The target is the thiosulfate sulfurtransferase GlpE from Proteus mirabilis.

Target sequence: MDSFQFLSVEQAYQFWVSQSAILVDVRDPQSYRLGHATGAFHLTNDTLNQFLQDADFDVPVMVMCYHGHSSQGAAQYLVNMGFETVYSINGGFEAWLREFPQAITSLQ

Starting minibinder: QDPRKPVPGESPEEKKERTLAGFLELLEEAEDSIPDDEADDLLDELEKADPEEEEFLQKELRPLFGLSSVSPEEFAAEREKAIAIVRELLAQ

All structures and binding effects here are inferred by computation, not observed in experiments.

Is the binder variant Glu54→Tyr + Ser69→Ile affinity-enhancing, affinity-reducing or neutral? It is predicted to be strongly affinity-enhancing, and becomes the parent sequence for the next step. In helix 3, Glu54 only grazes target His69, whereas Tyr54 packs against it and hydrogen-bonds to it. Binder loop position 69 trades marginal contact with target Tyr77 for marginal contact with Asn45. The tyrosine seems the likelier contributor, but neither substitution is tested alone.

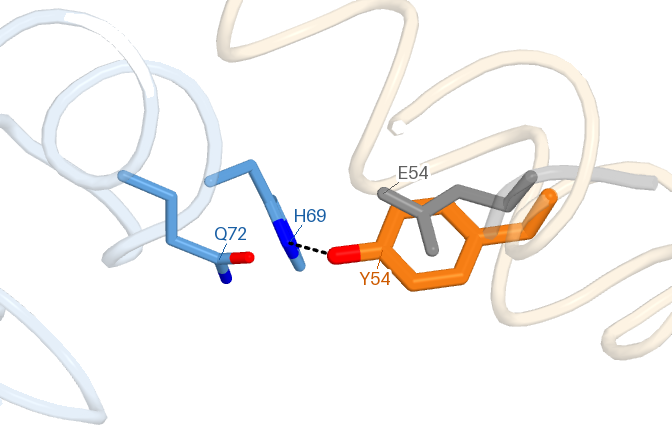
Glu54→Tyr, with the old side chain gray, the new one orange, and target His69 and Gln72 blue. Each close-up shows one of several predicted models, with close polar atoms joined by dashes; the description keeps to bonds found in a majority of the models.

How does Asp41→Lys + Ile69→Thr look for binding? Poor: predicted binding deteriorates, so the parent sequence stays. Thr69 gains packing against target Leu48 and Tyr77 and a hydrogen bond to the latter. In helix 2, however, Lys41 loses the aspartate's hydrogen bond to target His67, which may outweigh those gains.

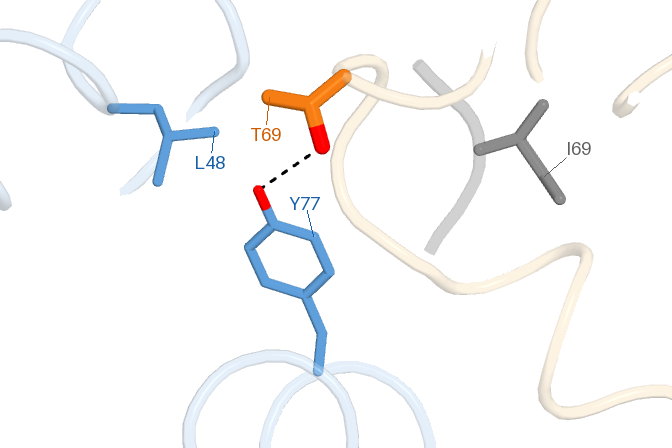
Ile69→Thr near target Leu48 and Tyr77, with the old binder overlaid on the new pose.

Is Asp36→Tyr + Glu47→Tyr likely to strengthen binding? No, it is predicted to weaken it, and is dropped. Both positions lie in helix 2. Tyr47 makes fuller contact with target His69, but Tyr36 gives up the aspartate's hydrogen bond to target Ser70 and its packing against Arg27. A small polar group may suit position 36 better than a ring.

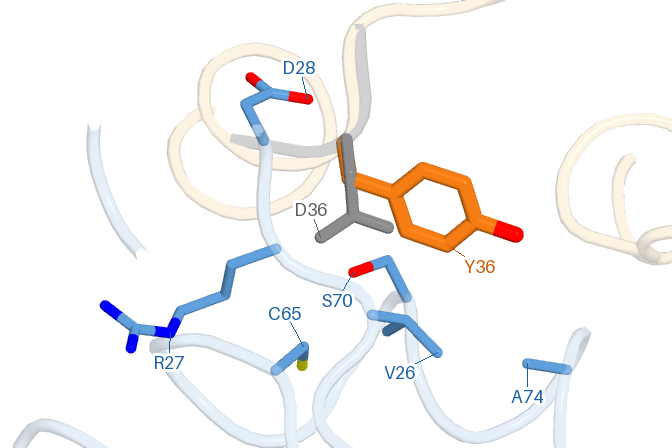
Asp36→Tyr among target Val26, Arg27, Asp28 and Ser70.

Would Asp40→Asn + Asp41→Leu be a step backward? Yes, modelled binding worsens greatly, and the parent sequence stands. Binder Asp40 hydrogen-bonds to the backbone of target His67, His69 and Ser70. Asn40 keeps and extends these bonds but lacks the negative charge that backbone NH groups often favor. Leu41 replaces a hydrogen bond to target His67 with packing. Either lost carboxylate could be responsible.

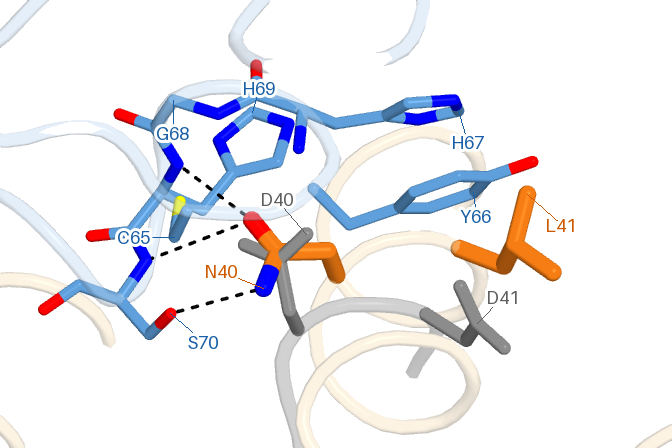
Asp40→Asn + Asp41→Leu beside the target stretch from Cys65 to Ser70.

Does Pro35→Asp enhance affinity, reduce it or leave it alone? It sharply reduces predicted affinity and is discarded. Pro35, just before helix 2, brushes target Asp28; Asp35 finds no stable partner, and binder Asp36 loses contacts with target Val26, Arg27 and Asp28. Charge repulsion, the loss of proline's rigidity or both may unsettle this loop.

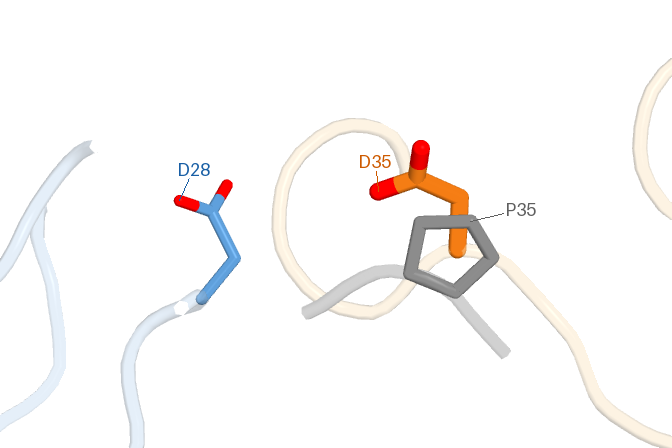
Pro35→Asp near target Asp28.

What is the outlook for Ser33→Leu + Gln58→Ser? Poor, as computed binding declines, and neither is kept. Loop position 33 only skims target Asn45 with either side chain. In helix 3, Gln58 hydrogen-bonds to the backbone of target His69, which serine is presumably too short to reach. Binder Asp36 and Asp37 also lose backbone bonds to target Asp28.

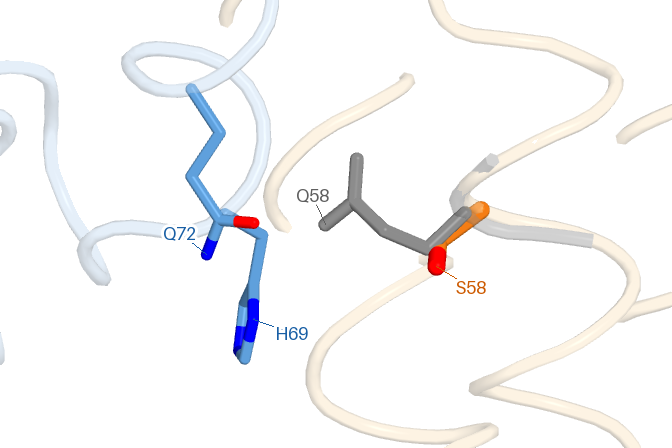
Gln58→Ser with target His69 and Gln72.

Is Arg62→Asn + Ser71→Pro likely to tighten binding? Yes, predicted binding improves, giving a new parent sequence. Asn62 rests against target Gln72, surrendering arginine's hydrogen bond there and its packing against Phe4 and Gly73. Where Ser71 has no lasting contact, Pro71 lies against target Leu48 and Tyr77, and binder Ile69 now reaches target Val26 and Leu43. A better hydrophobic fit for this loop is plausible, though the two substitutions cannot be separated.

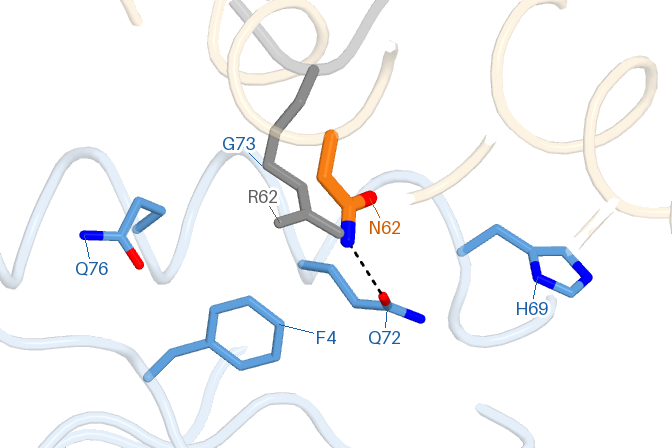
Arg62→Asn near target Phe4, Gln72 and Gly73.

Would Asp32→Tyr set this binder back? Probably: the prediction leans toward weaker binding, so Asp32 stays. Either residue at this loop position hydrogen-bonds to target Asn45 through its own backbone, and the contacts do not explain the difference.

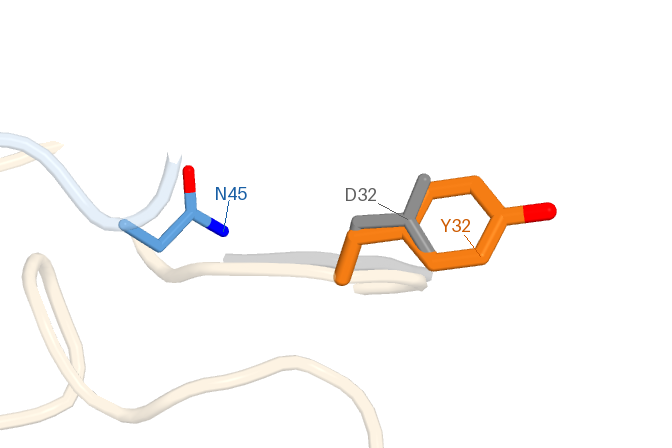
Asp32→Tyr beside target Asn45.

Should Pro35→Lys be classed as affinity-enhancing, affinity-reducing or neutral? It is modelled as slightly affinity-enhancing, and joins the parent sequence. Lys35 packs against target Asp28, which proline hardly reaches. A positive charge probably suits this acidic neighbor, although no salt bridge appears.

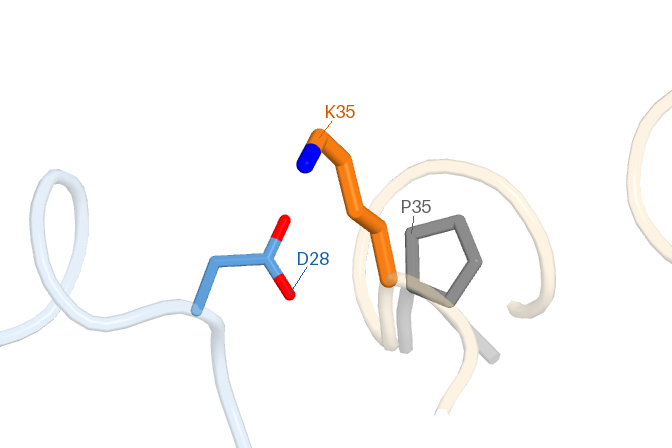
Pro35→Lys beside target Asp28.

How does Lys35→Asp look for binding? Unfavorable: predicted binding falls, and lysine is retained. Packing against target Asp28 gives way to a close approach of negative charges. Aspartate has now lost to both proline and lysine here, which supports repulsion as a cause.

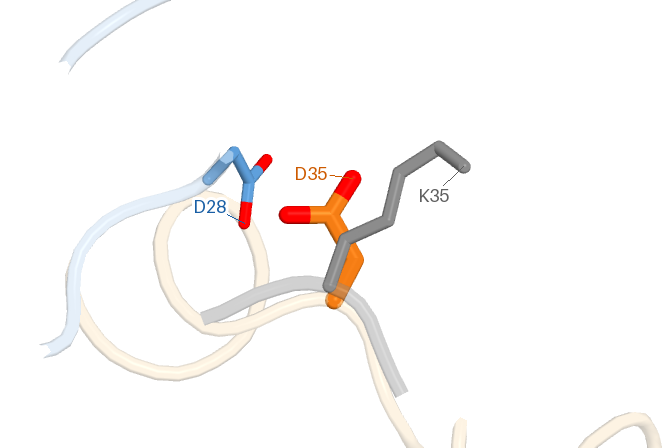
Lys35→Asp beside target Asp28.

Can Asp36→Phe be expected to strengthen binding? No, it is predicted to weaken it greatly, and Asp36 remains. The ring preserves contact with target Val26 and Asp28 but can only pack against Ser70, to which aspartate hydrogen-bonds. Tyrosine loses the same bond, suggesting that this polar contact, or aspartate's small size, matters.

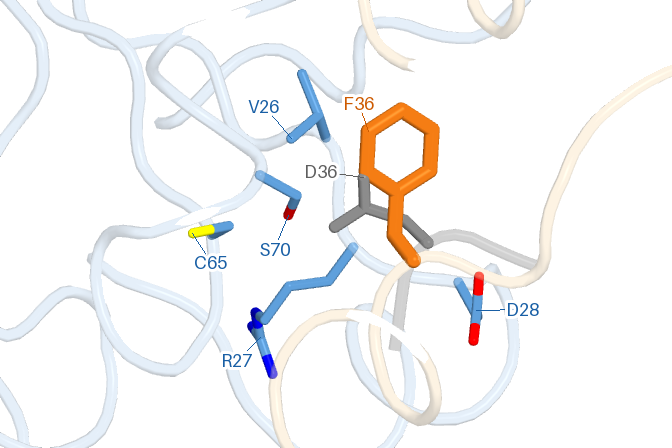
Asp36→Phe among target Val26, Asp28 and Ser70.

Would Asp40→Glu be a step backward? Yes, a large one in computed binding, and it is not adopted. Glu40 keeps the charge and even adds hydrogen bonds to the target's Gly68 backbone and Ser70 side chain. Yet binder Asp36 leaves target Val26, and binder Asp37 loses contacts with target Asp28. The longer side chain may fit only by displacing the start of helix 2.

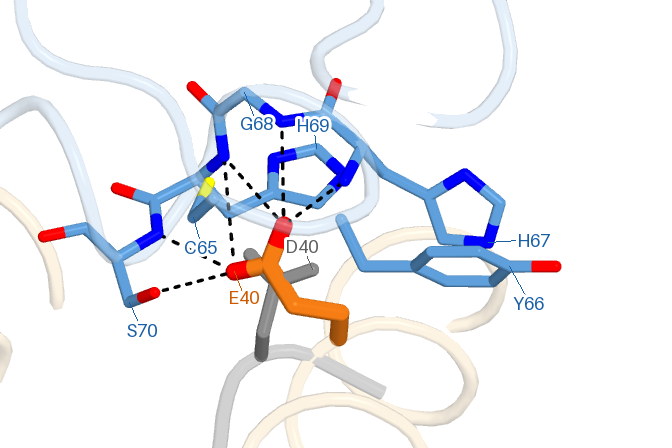
Asp40→Glu against target residues Cys65 to Ser70.

Does Asp41→His + Val70→Tyr raise affinity, lower it or make no difference? It lowers predicted affinity, leaving the parent sequence in place. In the binder loop, Tyr70 packs against target Tyr77, whereas valine merely brushes Asn45, but binder Pro71 loses its own contact with Tyr77. His41, like lysine and leucine, forfeits the hydrogen bond to target His67. Either loss might account for the decline.

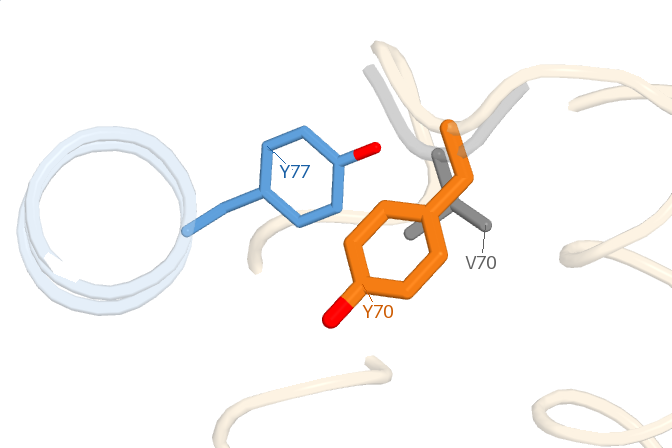
Val70→Tyr next to target Tyr77.

How does binding fare with Ser33→Lys? Unremarkably: modelled binding is about the same, and serine stays. Lysine makes fuller contact with target Asn45, while binder Gln58 switches hydrogen-bond partners and binder Pro71 slips off target Tyr77. The gains and losses may simply cancel.

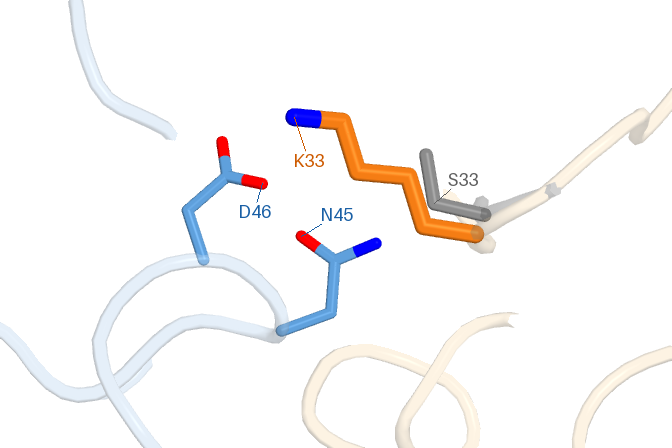
Ser33→Lys near target Asn45 and Asp46.

Is Asp37→Asn + Asp40→Glu likely to strengthen binding? No, predicted binding is far weaker, and the pair is set aside. In helix 2, Asn37 removes a negative charge near target Asp28 and still bonds to Ser31, but loses the aspartate's hydrogen bonds and packing with Asp28. Glu40 again adds hydrogen bonds, yet its result alone suggests it could explain the drop.

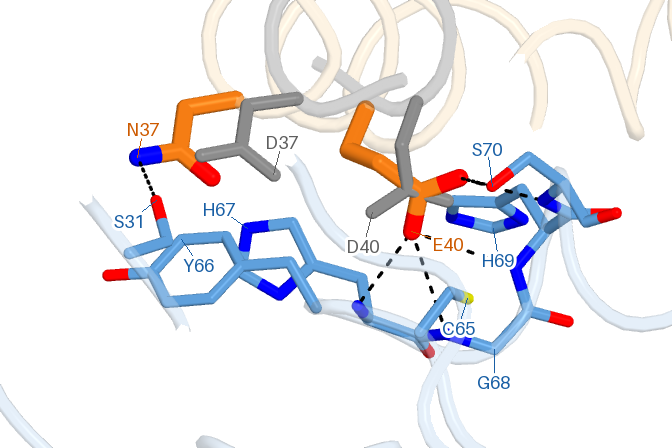
Asp37→Asn + Asp40→Glu with target Ser31 and Cys65 to Ser70.

Would Gly22→Ala + Asp40→Glu be a setback? Yes, computed binding worsens greatly, and neither is carried forward. Position 22, in helix 1, makes no sustained target contact as either residue. Glu40 bonds to the target backbone from His67 to Ser70, but binder Asp36 and Asp37 again lose contacts with target Val26 and Asp28, pointing to glutamate's extra length.

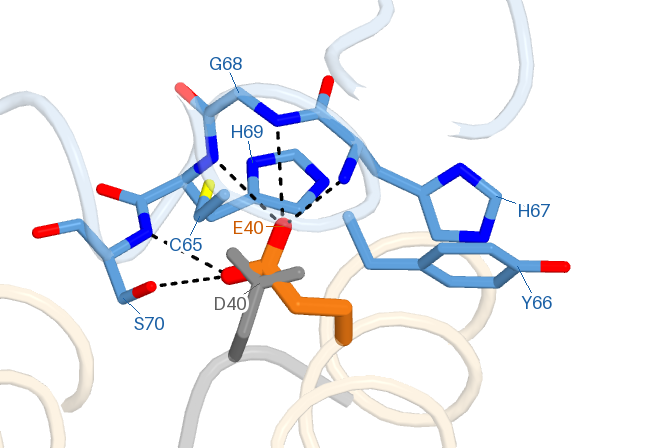
Asp40→Glu alongside target Cys65 to Ser70.

The best design carries Pro35→Lys + Glu54→Tyr + Arg62→Asn + Ser69→Ile + Ser71→Pro. It is predicted to bind far better than the starting binder, with a confidently modelled interface.

Final sequence: QDPRKPVPGESPEEKKERTLAGFLELLEEAEDSIKDDEADDLLDELEKADPEEYEFLQKELNPLFGLSIVPPEEFAAEREKAIAIVRELLAQ

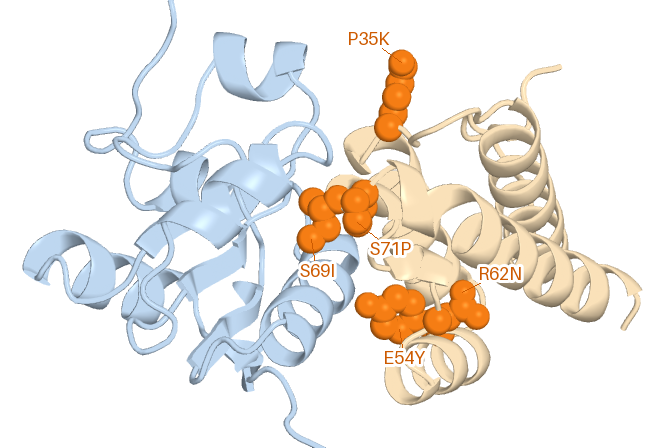
The final complex, with the target pale blue, the binder pale orange and the substituted side chains as orange spheres.

The predictions favor short acidic side chains along binder helix 2: Asp40 against the backbone of target His67, His69 and Ser70, with Asp36, Asp37 and Asp41 bonding to target Ser70, Ser31 and His67, respectively. They also favor a design with a hydrogen-bonding aromatic, Tyr54, against target His69, and nonpolar Ile69 and Pro71 over target Val26, Leu43, Leu48 and Tyr77, though each arrives with another substitution. Lysine at binder position 35 adds a slight predicted benefit beside target Asp28.

The clearest things to avoid in the binder are aspartate at 35, an aromatic ring at 36 and glutamate at 40. Paired substitutions also caution against giving up the aspartates at 40 and 41, even for residues that offer new contacts.